A single phenylalanine of the target, a bacterial Cupin 2 conserved barrel domain-containing protein, lay against three aromatic side chains of the starting binder, a 64-residue miniprotein with three helices. All the structures described here were computed, and each change in binding was a prediction rather than a measurement.

Target sequence: MNKVFCLFIIFFSISCAKIEKDYILPEEVSPDVYKVLLENEDVKVLEVTFAPGQSDNMHDHGVMTFYAVKGGKLQATLTDGTVRENKAPDGFVGHRNTRTTHQMKNMSNDTVKVIIVEHKNIKPIKN

Starting binder: QQQNEEDEDDFWQNQGGFSKKNRQYIRMFIQALRQAEAQNEGPDSEALQKILEALEEQLRKQQQ

Predicted structure:
């Protein structure tokens, strides 16, 4: 009976998957797409600009409200690999109350421009 | 009715946005945009102004 084997079993039993989710800031991983216009203790305002066919990198948002300055067709890729595409017109207003983790691509032939307000004092609803 | 969760997974699918609870978010949005407007130069300042006007108008209309 190997004592080394018992140690591995005990060590394996104690390990649990409690990896805290890191928050990936869009303006850090995709500075060519996301520009911080204003940030204070309550809000972060992002100007989002996708050239035709441009992609960003996987990133997070908190609770947000957004406005399509220039709408278009965007593709979202989720962390599980799910891909979704949809269109929105200029002037579209949206709101998401969950944490959003995605990568985006502009599928349009024109620029897409969005203004995002992230509401720092509102906790996302768990999914 | 299965809404087909377009609202959860799709950035664009939140049509209308302006429920009663969202009015607070829109006011915070307007205030943040007004502060950003002071820092914005060039072509995007006109777009910011149009957004502010549209949101303020939507806020006035969305009594019910």
């Amino acid at each position: 009976m190997n004592k080394v084997f018992c140690l591995f079993i005990i060590f394996f039993s104690i390990s649990c998957a409690k990896i805290e989710k890191d928050y990936i800031l869009p303006e850090e991983v995709s500075p060519d797409v996301y520009k911080v216009l204003l940030e204070n203790e309550d809000v972060k305002v992002l100007e989002v600009t996708f050239a035709p066919g441009q992609s960003d990198n996987m990133h997070d948002h908190g609770v947000m409200t957004f406005y399509a300055v220039k709408g278009g067709k965007l593709q979202a890729t989720l962390t599980d690999g799910t891909v979704r595409e949809n269109k929105a017109p200029d002037g579209f207003v949206g709101h998401r109350n969950t944490r959003t983790t995605h990568q985006m691509k502009n599928m349009s032939n024109d620029t897409v421009k969005v203004i995002i307000v992230e509401h720092k004092n509102i906790k996302p609803i768990k999914n | 009715q299965q809404q087909n969760e377009e609202d959860e997974d799709d950035f664009w699918q939140n049509q209308g946005g302006f429920s009663k609870k969202n009015r607070q978010y829109i006011r915070m949005f307007i205030q943040a945009l007004r502060q950003a407007e002071a820092q914005n130069e060039g072509p995007d300042s006109e777009a910011l102004q149009k957004i502010l006007e549209a949101l303020e108008e939507q806020l006035r209309k969305q009594q019910q």

That phenylalanine was target F66, and its binder partners were F11, W12 and F29. Every design applied one or more replacements to the template, the best binder found up to that point.

The first design, D44E in helix 3, was predicted to strengthen binding. Binder D44 had made no lasting contact, whereas glutamate formed a salt bridge with target K35, probably because its extra methylene brought the charge within reach. Binder L48 also settled against target L37. This design became the template.

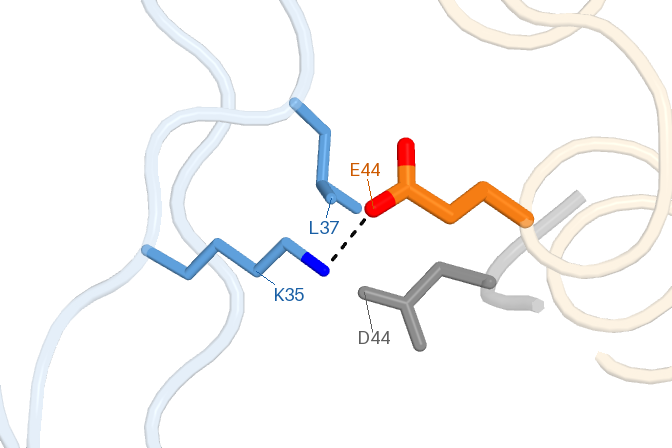
D44E near target K35 and L37, with the old binder overlaid on the new pose, the old side chain gray, the new one orange and target residues blue. Throughout, dashed lines are the polar contacts of just the one model drawn; the description keeps to bonds found in a majority of the models.

I51P, also in helix 3, was superior by the score and was carried forward. Isoleucine had rested on target Y67, V69 and I115, while proline kept only Y67. The binder shifted, bringing its E44 against target L37 and its L48 against target I115. Proline usually strains a helix, so any advantage may have come from the new placement.

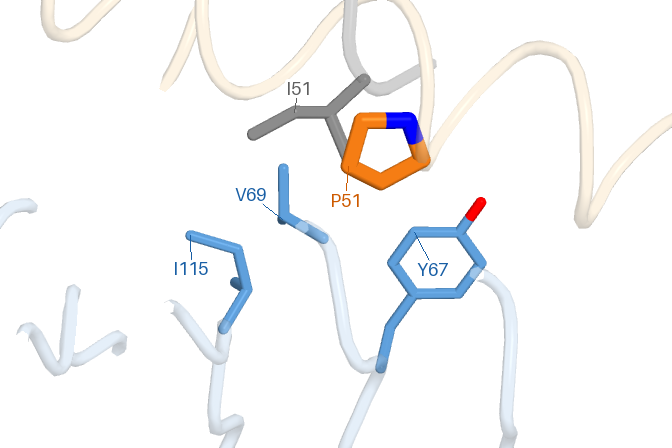
I51P with target Y67, V69 and I115.

Together, I26M and L33A in helix 2 were predicted to be neutral, and the template was unchanged. Methionine leaned on target V93, which isoleucine had only grazed, while alanine kept just one of leucine's faint contacts, with target V117. As the pose moved, binder A32 left target V43 and V117, so gains and losses may have cancelled.

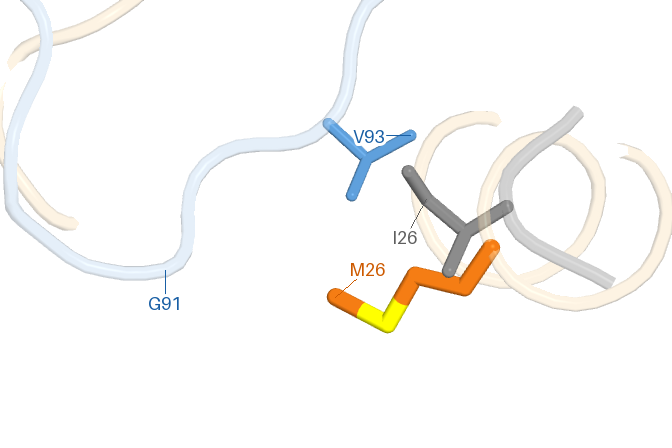
I26M near target G91 and V93, with the old binder overlaid on the new pose.

The pair N14W and A36F was predicted to weaken binding greatly and was discarded. In the loop after helix 1, tryptophan found target H95, where asparagine had merely brushed target F92. In helix 2, A36 had fitted against target L38 and V45; phenylalanine exchanged V45 for L37, and binder N40 and L48 lost their hold on L37. The ring may have crowded this corner, although neither replacement was tested alone.

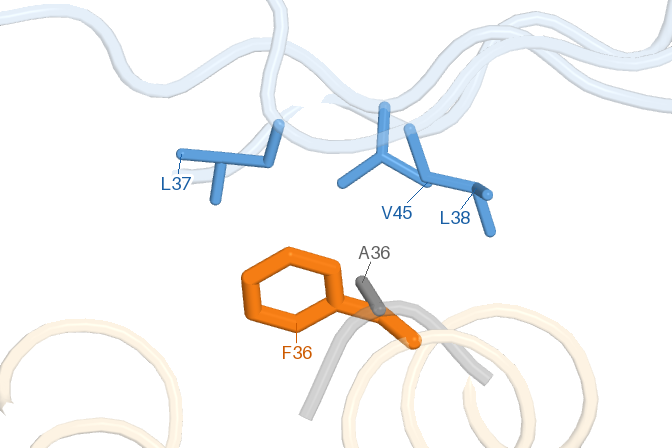
A36F with target L37, L38 and V45.

A design combining D9Y, A32S and N40Y was far inferior by the score and was not kept. In helix 1, tyrosine still touched target R96 but gave up aspartate's salt bridge to it and hydrogen bonds to target N97 and T98. Serine in helix 2 lost target V43, and the loop tyrosine at 40 traded a hydrogen bond to the target L37 backbone for contact with L38. The binder moved and its E44 salt bridge broke, leaving no single clear cause.

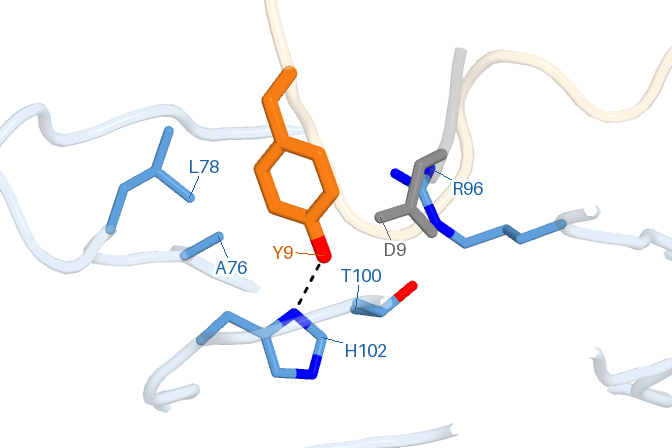
D9Y among target A76, L78, R96, T100 and H102, with the old binder overlaid on the new pose.

A32V on its own was predicted to be strongly deleterious, so the template kept alanine. That methyl group in helix 2 had sat against target V43 and V117. Valine touched V45 and V117 instead, the pose shifted, and binder Q35 and A36 lost contacts with target N40 and V45. Even a nonpolar patch can reject a larger nonpolar residue, here perhaps because the helix already lay too close.

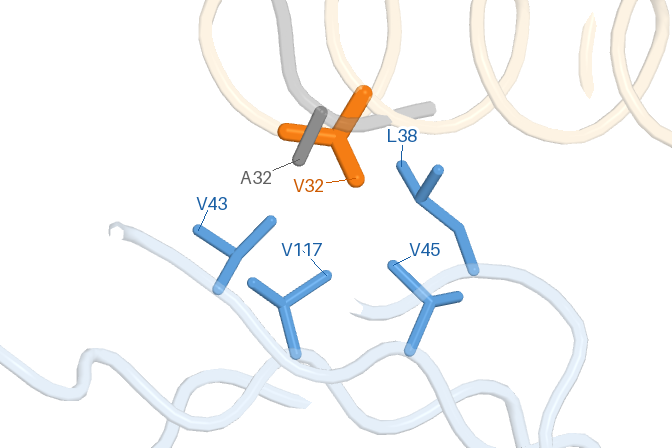
A32V with target L38, V43, V45 and V117.

With A32D, A36K and N40A, predicted binding weakened sharply, and the design was dropped. No reliable pose emerged, so its contacts could not be read. Both alanines had faced aliphatic target side chains, where charges would be costly to bury, and alanine at 40 lacked the amide that could bond to the target L37 backbone.

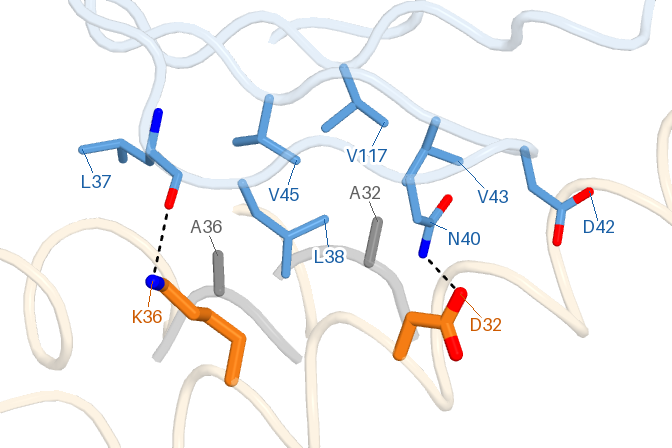
A36K and A32D near target L37, L38, V43, V45 and V117.

The next design paired F29S with P51A and was predicted to be beneficial, becoming the template. In helix 2, phenylalanine had covered target T65, F66, Y67, I115 and V117. Serine touched only T65 and V117, hydrogen bonding to T65 and target H119. Alanine, a better helix former than proline, kept target Y67 and added I115. The binder shifted and may have seated better without the ring, but the credit could not be divided.

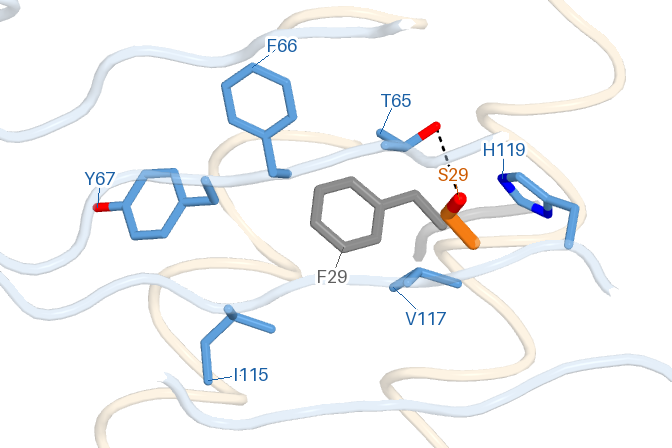
F29S with target T65, F66, Y67, I115, V117 and H119.

Q3T, near the start of helix 1, left the score essentially level and was not adopted. Neither side chain held a steady contact with the target. Binder S29 lost its hydrogen bond to target T65 with no evident penalty.

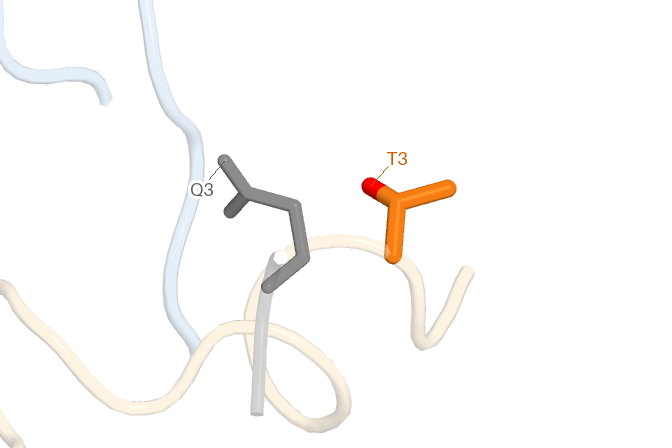
Q3T with the old binder overlaid on the new pose and no target residue near enough to draw.

N22Q in helix 2 was predicted to be neutral and was set aside. The longer amide lay against target H95, which asparagine had scarcely reached, but binder D9 lost its salt bridge to target R96. The added contact brought no net gain.

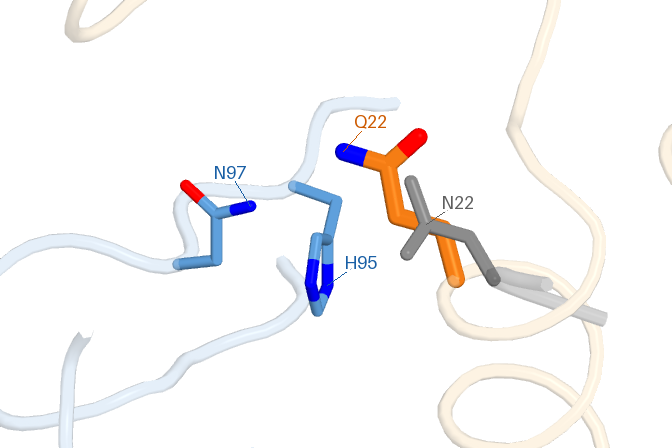
N22Q with target H95 and N97.

For D9N, predicted binding was about the same, and the template stayed. Aspartate had touched target L78 and paired with target R96, whereas uncharged asparagine found no stable partner. The salt bridge seemed dispensable, as can happen when water competes for both charges.

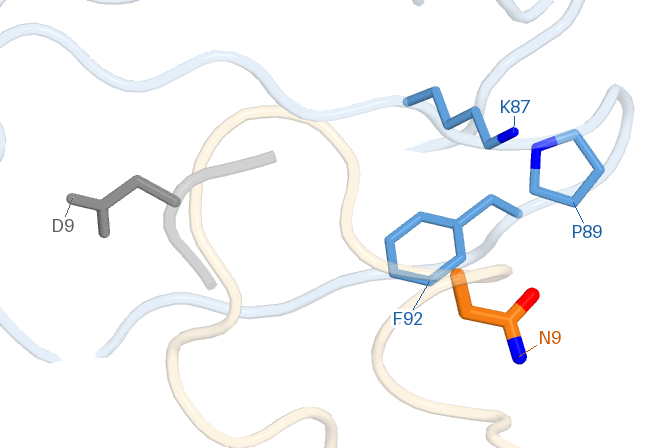
D9N with target K87, P89 and F92, the old binder overlaid on the new pose.

W12F was neither superior nor inferior by the score, and tryptophan was retained. From its loop, the indole had spread over target F66, A68, L74, A88, F92 and their neighbors, and had hydrogen bonded to the target G72 backbone. Phenylalanine touched only target N86. The contacts did not explain why so large a loss cost so little.

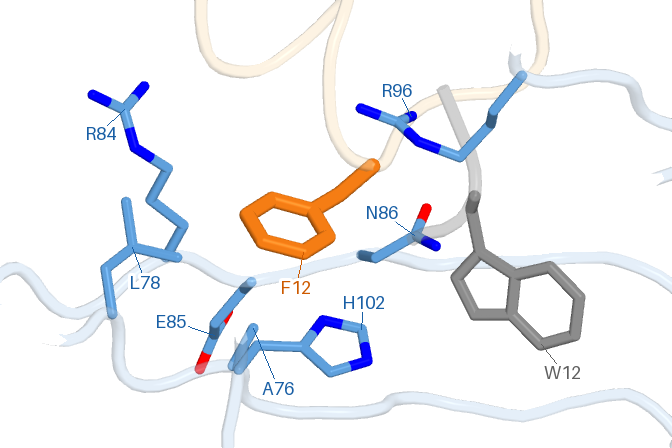
W12F with target A76, L78, R84, N86, R96 and H102.

Combining Q15F with A32D was predicted to be highly deleterious, and both were rejected. In the loop, Q15 had hydrogen bonded to target T98 and, backbone to backbone, to target H95. Phenylalanine lost those bonds and lay across target T65, V93, G94 and H95. Aspartate at 32 pressed a charge against target V43 and V117. That mismatch was a plausible cause, though the loop replacement may have contributed.

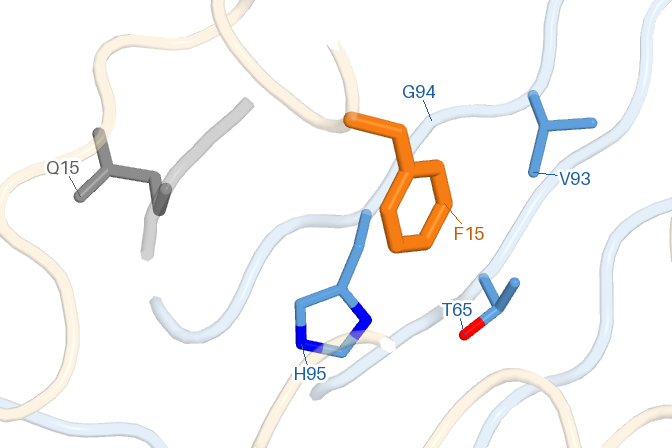
Q15F near target T65, V93, G94 and H95, with the old binder overlaid on the new pose.

A design carrying E8R, E44L and A51I was much inferior by the score and went no further. Arginine in helix 1 forfeited the salt bridge to target R84, touching target N127 and bonding through the backbone to R96 instead. Leucine at 44 lost target K35 and L37, while isoleucine met the same target Y67 and I115 as alanine. Removing two salt bridges and adding bulk at 51 could each have played a part.

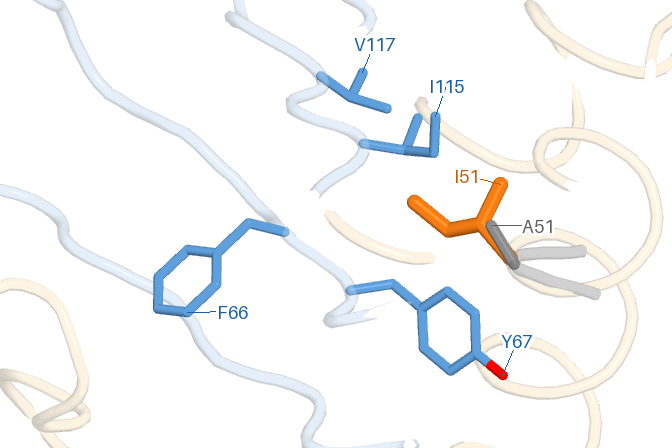
A51I with target F66, Y67, I115 and V117.

The combination of D9N, N22Q and Y25I was predicted to strengthen binding and became the template. As before, residue 9 lost its salt bridge and Q22 reached target H95. In helix 2, isoleucine kept tyrosine's contacts with target H95 and I122 and added V63 and H119, suggesting a snugger fit for the branched side chain. Because the other two replacements had each been neutral, Y25I was the likeliest contributor, although it was never tested alone.

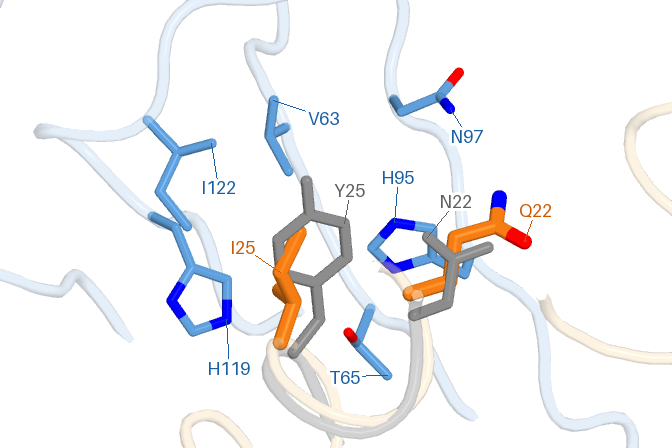
Y25I and N22Q with target V63, T65, H95, N97, H119 and I122.

L33M made no appreciable difference to predicted binding and was not taken up. Leucine and methionine both rested on target V117, which apparently accepted either nonpolar shape from helix 2.

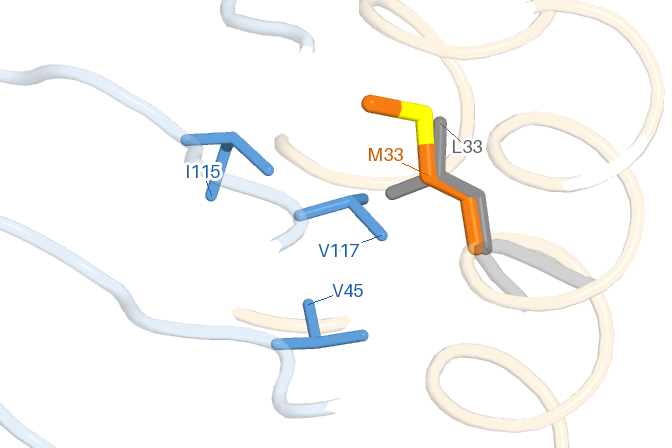
L33M with target V45, I115 and V117.

S29A was predicted to be neutral, and serine stayed. Alanine kept the contacts with target T65 and V117 but could not hydrogen bond to T65 or H119. Small size therefore appeared to matter more here than the hydroxyl.

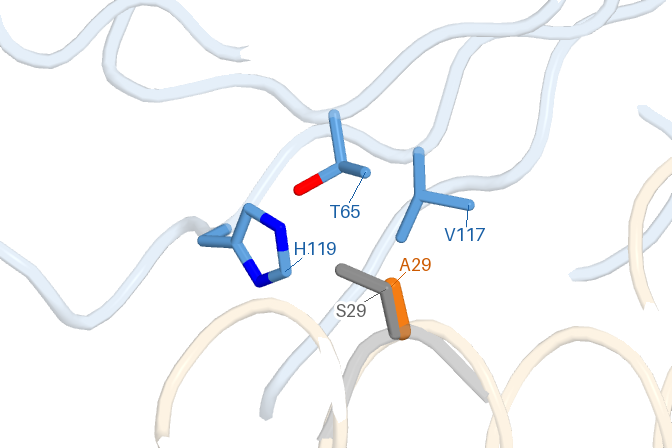
S29A with target T65, V117 and H119.

S29T together with A47I was inferior by the score, leaving the template in place. Threonine still touched target T65 and V117 but kept only the hydrogen bond to H119. In helix 3, isoleucine extended alanine's contact with target I115 to V69 and K113. The binder shifted and its E8 lost target L78 and H102, so added bulk at either position may have unseated it.

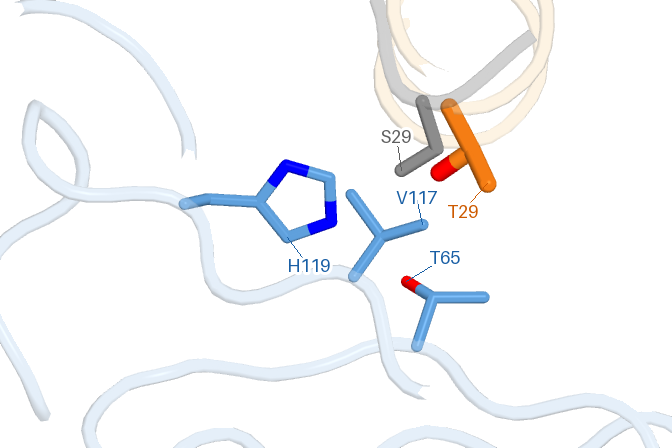
S29T with target T65, V117 and H119.

The best design overall was the one that introduced D9N, N22Q and Y25I, having inherited F29S, D44E and alanine in place of I51. It was far superior to the starting binder by the score, and its interface was predicted with confidence.

Final binder: QQQNEEDENDFWQNQGGFSKKQRQIIRMSIQALRQAEAQNEGPESEALQKALEALEEQLRKQQQ

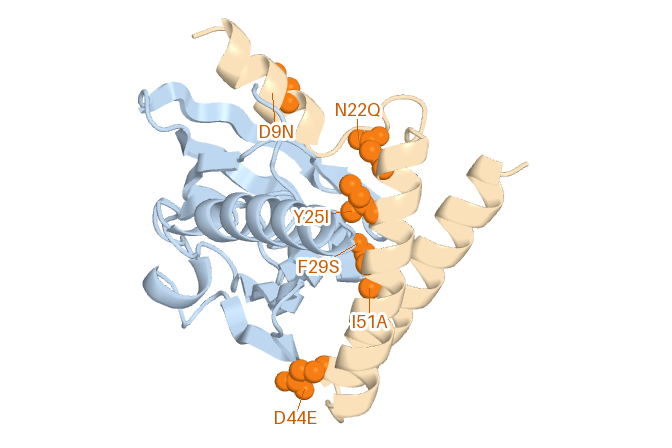
The final complex, with the target pale blue, the binder pale orange and side chains that differ from the start as orange spheres.

Overall, the predictions favored helices lying close to the target's strands on small side chains. The clearest case was binder A32 against target V43, where even valine was strongly disfavored. They also favored serine or alanine at binder 29, facing target T65 and V117, and, on evidence from combined replacements, alanine at binder 36 against target L38 and V45 and at binder 47 and 51 near target I115.

Around this center, the preferred binder had isoleucine at 25 among target V63, H95, H119 and I122, leucine or methionine at 33, glutamate at 44 for target K35, and asparagine at 40 for the target L37 backbone. Binder F11 and W12 covered target F66, although phenylalanine was tolerated at 12, and binder 9 needed no charge. The predictions argued against bulk or charge at the close-fitting alanines, and against assuming that more contacts make a better design.